The starting design was a 93-residue helical minibinder directed at acyl carrier protein from Pseudomonadota. All structures and binding effects described here came from computation rather than experiment.

Target sequence: MTNEEQSRTDIRRFVLEDLLLNDAASMPKDDESFLDTGTIDSTGVLEIVMFLEQSYKFKVLDRELVPENLDSIDRLVDFVKRKTHAA

Starting design: MSKKERYRVERFLEVMGYLVRKFNAHSSRGKDMLRVIDEYKEELEEKGEVDLRELLDRLEELYEKFKEELDEDQRRVMNAQLDDLREMVREYQ

The two are predicted to dock like this:
């Protein structure tokens, strides 16, 4: 399993289990916007950020807290890839 | 009150504490916000519920002072969190 496949699995699991409390019917597709679908609010997005910082040992800069990095599972996976390869 | 609602309030308080510490943990205004956040965490744990309108009012008053210490990116993030609390107040009360 690649690092990208692993981070996607980790993020999906966190979203389903911790944010949606195992309500699979509410689970967004990987390319769906959290904000547009209303499935996960901005508090939930920041919970994901806290999870990423703990799991992958990087810090998220204040200016990086933007939808372009955070507003879908795909974007989060790409963001983790950038943060872990830039170190 | 529902377990889902309590959990959402718990997440909000954890996130809010994280942001205040991230943006300026050492200022007296930041410490004032953390004190209120901790107060409501304790109340939620002890009583299983909190007055969300009261929480919103107290945080908004403190934020008006704390935001003077923040830059544009930090304010945008904090404003979004307060909007989530306003939604909880409207939804749960």

The binder sat on helices 1 and 4. On helix 1, V15, Y18 and L19 covered a largely hydrophobic patch formed by target T43, L46 and M50, while R8 and K22 made salt bridges to target D41 and D62 on either side. Helix 4 ran past target S42, T43 and L65. Each candidate was made from, and compared with, the best design so far, called the reference.

## Candidate 1

L19->K/R76->F changed a leucine resting on target L46 and an arginine hydrogen-bonded to the backbone of target L65. Predicted affinity was much lower, and no reliable complex emerged. A charge against L46 could be costly, as could a phenyl ring unable to donate that bond.

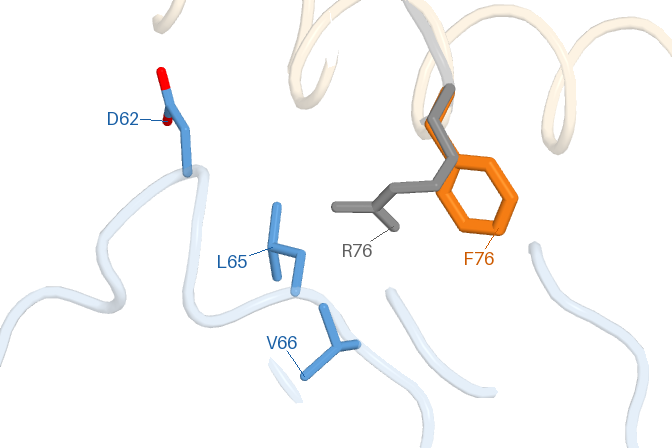
R76->F overlaid on the reference pose near target D62, L65 and V66, with the old side chain gray, the new one orange and target residues blue. Only one of the repeated predictions is pictured each time, with dashes for its possible hydrogen bonds; the text goes by what most predictions agree on, which may be fewer bonds.

## Candidate 2

In Y18->H/V77->S, the tyrosine had covered target M50 and hydrogen-bonded to target E53, and the valine had touched target L65. The pair was predicted to be strongly deleterious, with the binder's placement uncertain. Both replacements were smaller and more polar, probably weakening hydrophobic packing.

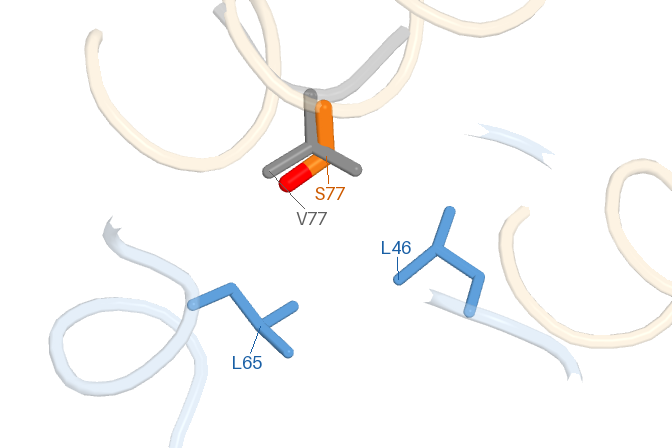
V77->S overlaid on the reference pose beside target L46 and L65.

## Candidate 3

R11->Q/K22->Q neutralized two charges. R11 had lain against target L19 and E47, while K22 had bonded to target D62 and the V60 backbone. This was expected to hurt badly, and gave no dependable pose. Glutamine cannot form the salt bridge to D62, a plausible cause.

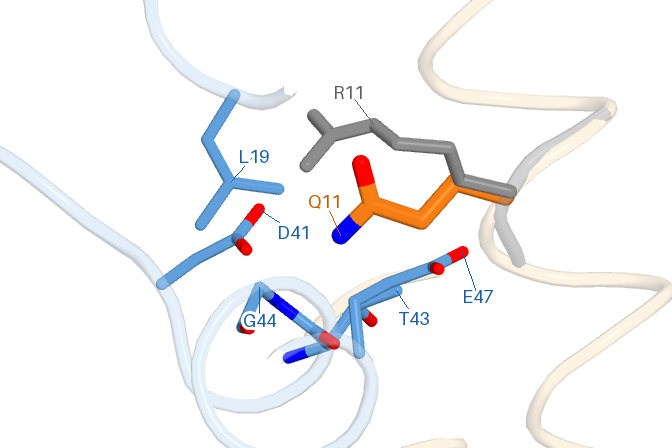
R11->Q overlaid on the reference pose near target L19, T43 and E47.

## Candidate 4

R11->P/Y18->Q/F23->A/Q81->A altered residues touching, respectively, target L19 and E47; M50 and E53; D62; and S42, T43 and L46. The candidate was far inferior by the computed score and could not be placed reliably. Proline may have disrupted helix 1, on top of losing two aromatic rings.

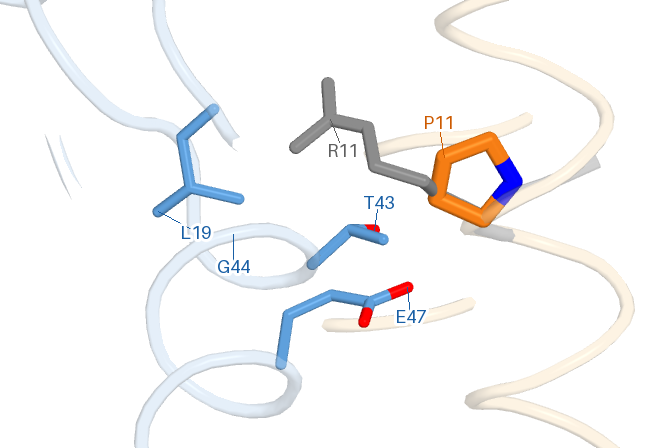
R11->P overlaid on the reference pose near target L19, T43 and E47.

## Candidate 5

In Y7->R/F12->V/L19->N/D73->Y, Y7 had touched target L21 and bonded to the D18 backbone, and binder L19 had contacted target L46. F12 only grazed target T43, and D73 target D62 and R63. Predicted affinity fell sharply, leaving no trustworthy complex. Polar asparagine against L46 was one suspect among four.

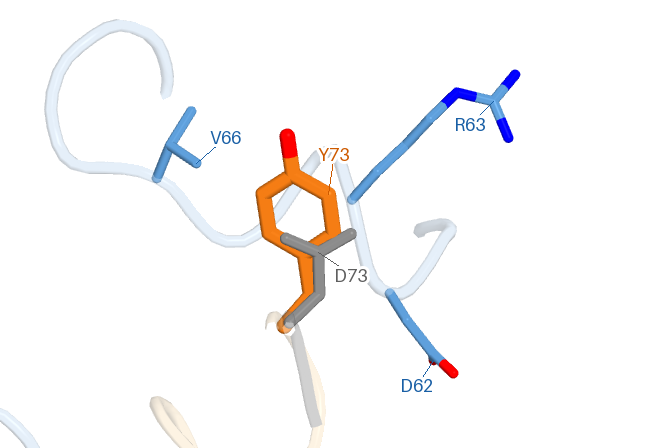
D73->Y overlaid on the reference pose near target D62, R63 and V66.

## Candidate 6

F12->I/R76->K replaced the ring skimming target T43 and the arginine bonded to the target L65 backbone. The prediction was strongly deleterious, with the docking unresolved. Charge alone may not substitute for arginine's reach and bonding geometry, or F12 may have supported the binder's fold.

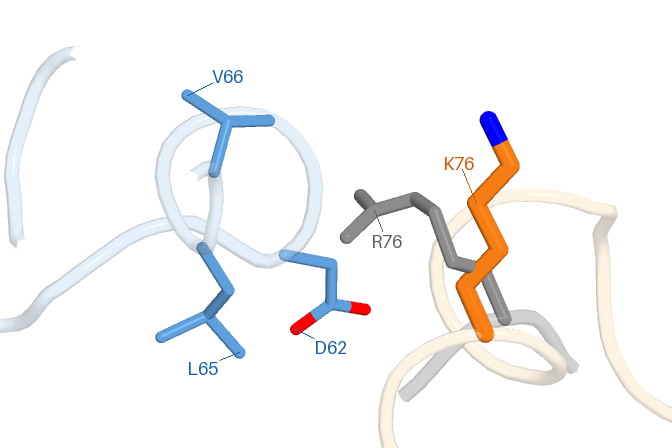
R76->K overlaid on the reference pose near target D62, L65 and V66.

## Candidate 7

V15->L/L19->I/F23->R/R76->E involved V15, nestled among target T43, L46 and E47, and residues contacting target L46, D62 and L65, respectively. The set was expected to hurt greatly, and no convincing pose was found. The central patch may be sensitive to shape, though reversing a charge near target D62 could also be responsible.

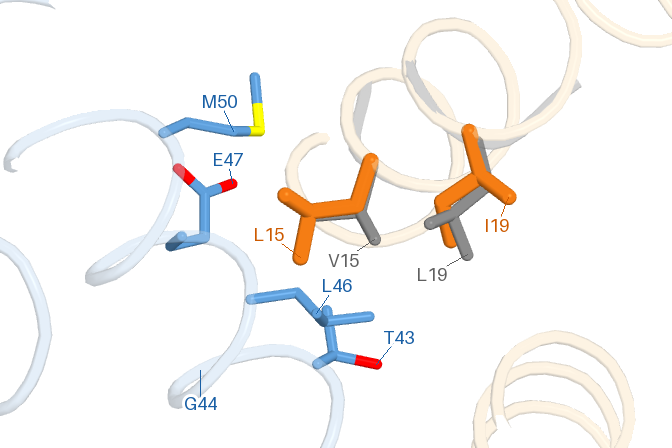
V15->L/L19->I overlaid on the reference pose against target T43, L46, E47 and M50.

## Candidate 8

Y7->H/E87->R changed the tyrosine at target D18 and L21, plus a helix 4 glutamate with no stable target contact. Predicted affinity was higher, and this became the reference. H7 kept both of tyrosine's contacts, and R87 stayed clear of the target. Binder R8 gained a hydrogen bond to target T43, while Q81 and D84 each lost one to target S42. Added positive charge may have suited this acidic target, but neither mutation was tested alone.

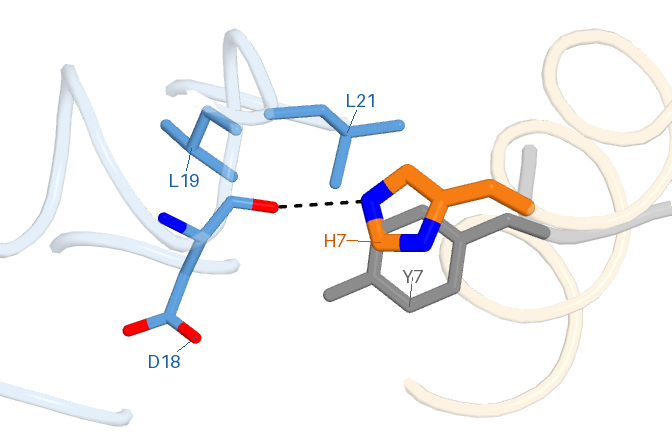
Y7->H beside target D18, L19 and L21.

## Candidate 9

Y18->I/D73->E altered the tyrosine on target M50 and E53 and an aspartate now lying against target D62 and R63. The result was far inferior by the computed score. I18 retained only M50, E73 retained only R63, and binder K22 lost its bond to the target V60 backbone. Hydrophobicity at position 18 was probably insufficient without a hydroxyl reaching E53.

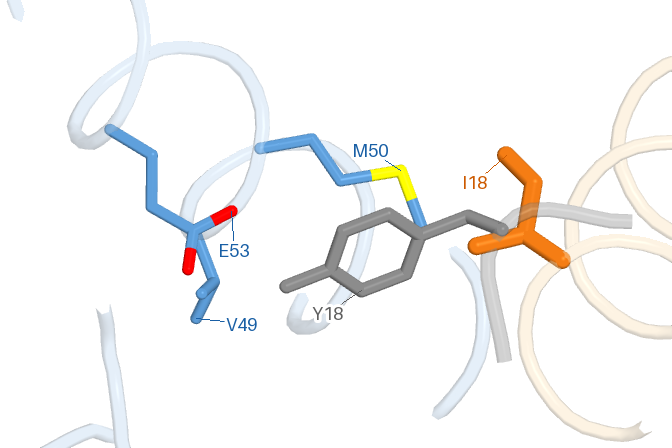
Y18->I near target V49, M50 and E53.

## Candidate 10

In H7->K/Q74->H, the histidine had contacted target D18 and L21, and the glutamine had hydrogen-bonded to target D62. Predicted affinity dropped steeply. H74 preserved the D62 contacts, whereas K7 kept L21 but lost the D18 backbone bond, which binder R11 picked up. Binder R8 also left target T43. Flexible lysine may have anchored this edge less well than a ring.

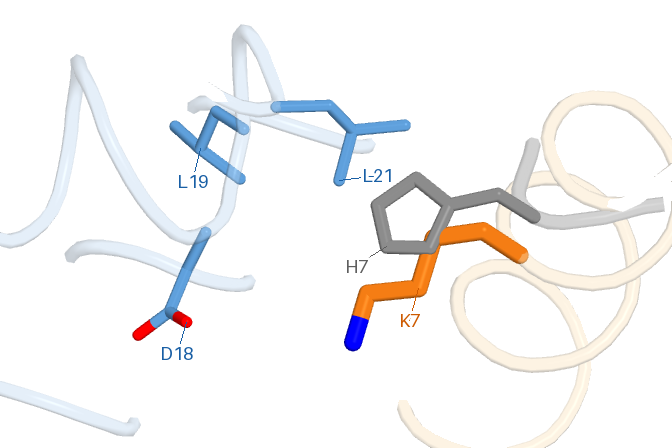
H7->K beside target D18, L19 and L21.

## Candidate 11

R8->N/Y18->K/L19->K/Q81->E replaced the salt-bridge partner of target D41 and three residues covering target T43, L46 and M50. It was predicted to be highly deleterious, and no binding mode stood out. Three new charges around a hydrophobic patch, plus a missing salt bridge, offered a likely explanation.

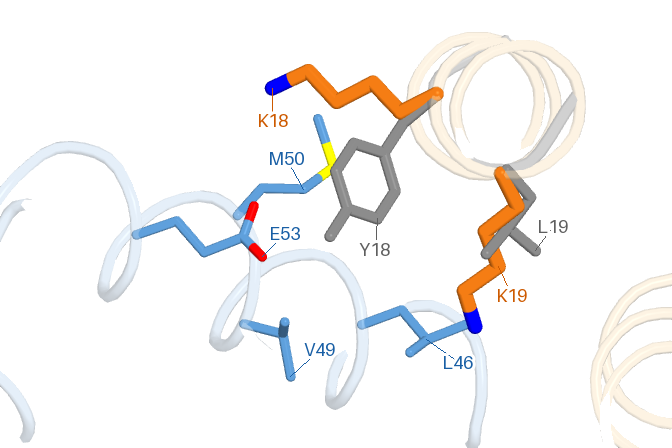
Y18->K/L19->K overlaid on the reference pose against target L46, V49, M50 and E53.

## Candidate 12

In R11->E/E14->I/K22->I/Q74->N, R11 had formed a salt bridge with target E47, E14 had brushed target M50, and K22 and Q74 had bonded to target D62. The combination was expected to hurt severely and yielded no reliable pose. Glutamate probably repelled E47, while isoleucine could make neither of K22's polar bonds.

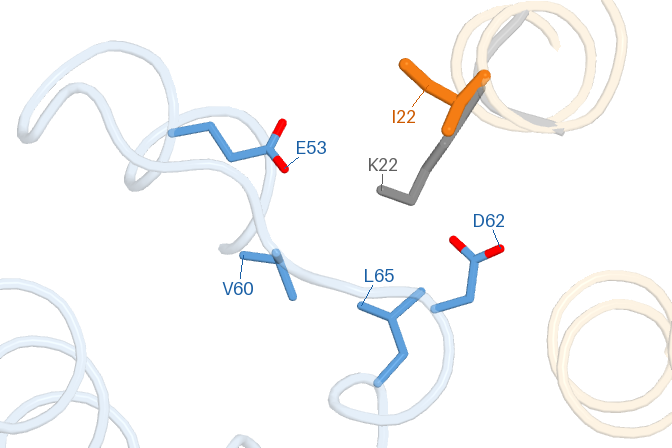
K22->I overlaid on the reference pose near target E53, V60, D62 and L65.

## Candidate 13

R11->Q/E14->D revisited the arginine paired with target E47 and the glutamate at the fringe of target M50. The predicted effect was neutral, so the reference stayed. Q11 still touched E47 without a salt bridge, D14 sat near that same acid, and binder R8 lost target T43. The R11 bridge thus looked dispensable, pointing to K22->Q in candidate 3, although the backgrounds differed.

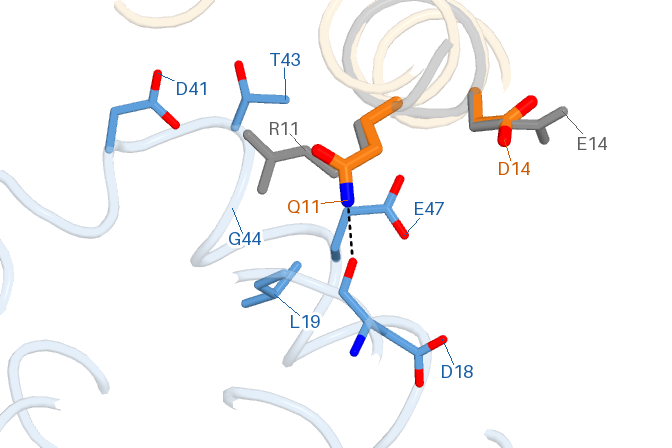
R11->Q/E14->D near target L19, T43 and E47.

## Candidate 14

R11->S/E14->N/V20->A/Q81->V changed those two positions again, along with a valine lacking stable target contact and the glutamine that bonded to target T43 and touched L46. The candidate was superior by the computed score and became the reference. S11 hydrogen-bonded to target E47, N14 grazed M50, and A20 stayed off the interface. V81 only brushed target T43 and L46, but binder V77 now reached L46, while R8 lost T43. A smaller residue at 81 may have let helix 4 settle closer, and N14 removed a charge near E47, though no mutation could be credited individually.

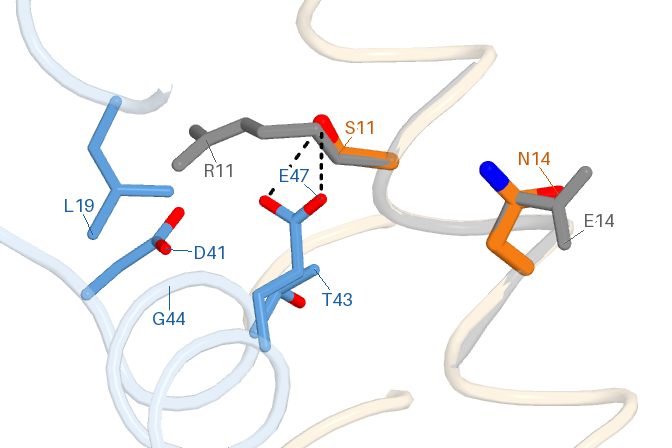
R11->S/E14->N near target L19, T43 and E47.

## Candidate 15

R8->Y/F12->Y/N14->M/L19->M replaced the partners of target D41 and L46 at positions 8 and 19, and two residues skimming target T43 and M50. Predicted affinity was far lower, with no credible complex. Losing the D41 salt bridge may have mattered, and methionine may not have reproduced leucine's fit.

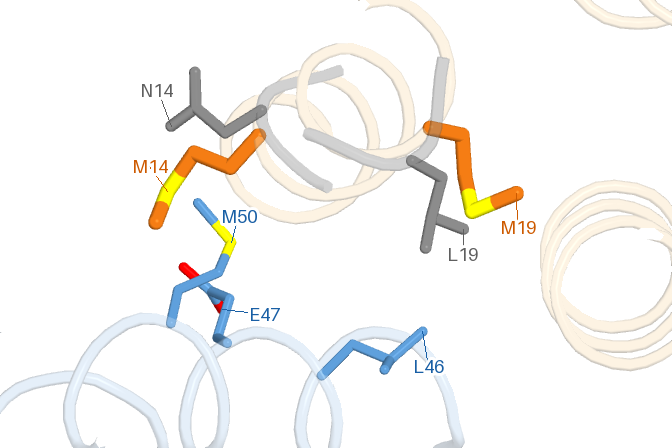
N14->M/L19->M overlaid on the reference pose near target L46, E47 and M50.

## Candidate 16

K4->R/D32->Q changed a lysine just reaching target L21 and a helix 2 aspartate away from the interface. The pair was predicted to be neutral and was not kept. R4 lay more fully against L21, Q32 made no stable target contact, and binder K22 added packing on target D62. These gains were perhaps too small to matter.

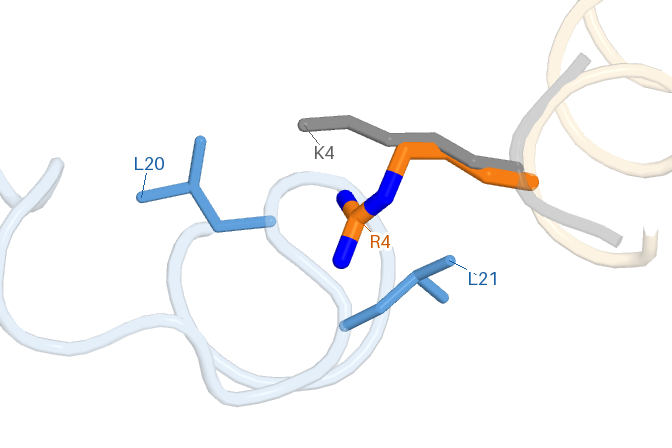
K4->R beside target L20 and L21.

## Candidate 17

K4->R/I37->V combined the same mutation near target L21 with one at a helix 2 isoleucine outside the interface. Predicted affinity was essentially unchanged, and the reference stood. R4 only skimmed target L20 and L21, V37 stayed clear, and binder K22 again leaned on target D62. Position 4 seemed peripheral.

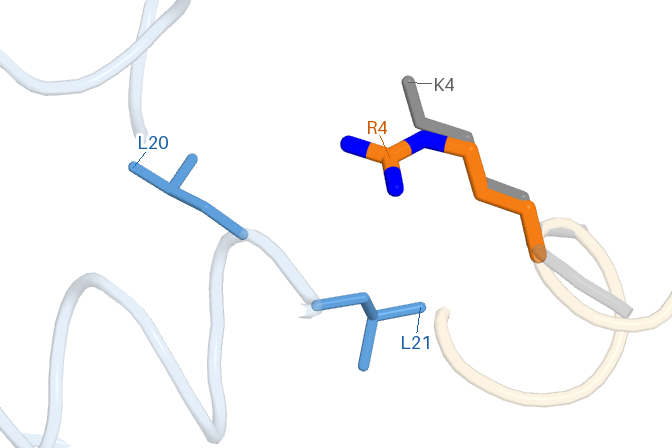
K4->R next to target L20 and L21.

## Candidate 18

In H7->K/N14->M/Y18->H/D84->R, the helix 1 residues had contacted target D18 and L21, M50 faintly, and M50 and E53, respectively. D84 had hydrogen-bonded to target S42 and T43 despite lying near the like-charged D41. The set was expected to hurt substantially. R84 made a salt bridge to D41 but gave up those hydrogen bonds, and binder R8 lost its own bridge. M14 gained contact with target E47 and M50, while K7 lost D18 and H18 lost E53. The lost hydrogen bonds probably outweighed the gains.

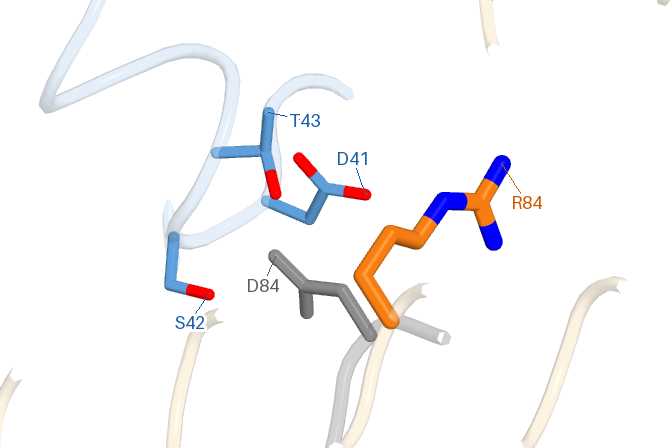
D84->R beside target D41, S42 and T43.

## What the target favored

Candidate 14 was the best design overall, carrying Y7->H/R11->S/E14->N/V20->A/Q81->V/E87->R. Its predicted affinity was much higher than the starting design's, and its interface was modelled with confidence.

Final design: MSKKERHRVESFLNVMGYLARKFNAHSSRGKDMLRVIDEYKEELEEKGEVDLRELLDRLEELYEKFKEELDEDQRRVMNAVLDDLRRMVREYQ

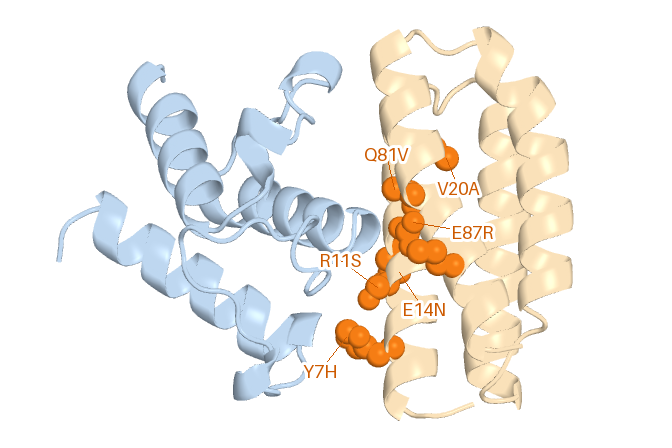
The final complex, with the target pale blue, the binder pale orange and side chains differing from the start as orange spheres.

Since mutations always came in groups, the lessons for individual positions remained inferences. The predictions favored a hydrophobic center, with binder V15, L19 and V77 around target L46, and Y18 spanning target M50 and E53. Every candidate altering binder position 18 or 19 fared much worse.

Around that center, they favored positive R8 and K22 opposite target D41 and D62, R76 bonded to the target L65 backbone, and D84 accepting hydrogen bonds from target S42 and T43. Position 7 did best with a ring able to bond to the target D18 backbone. Small, neutral polar residues suited positions 11 and 14, and valine was accommodated at 81.

The predictions argued against charged or reshaped side chains in the central patch, proline or an acid facing target E47 at position 11, and trading established hydrogen bonds for a new salt bridge.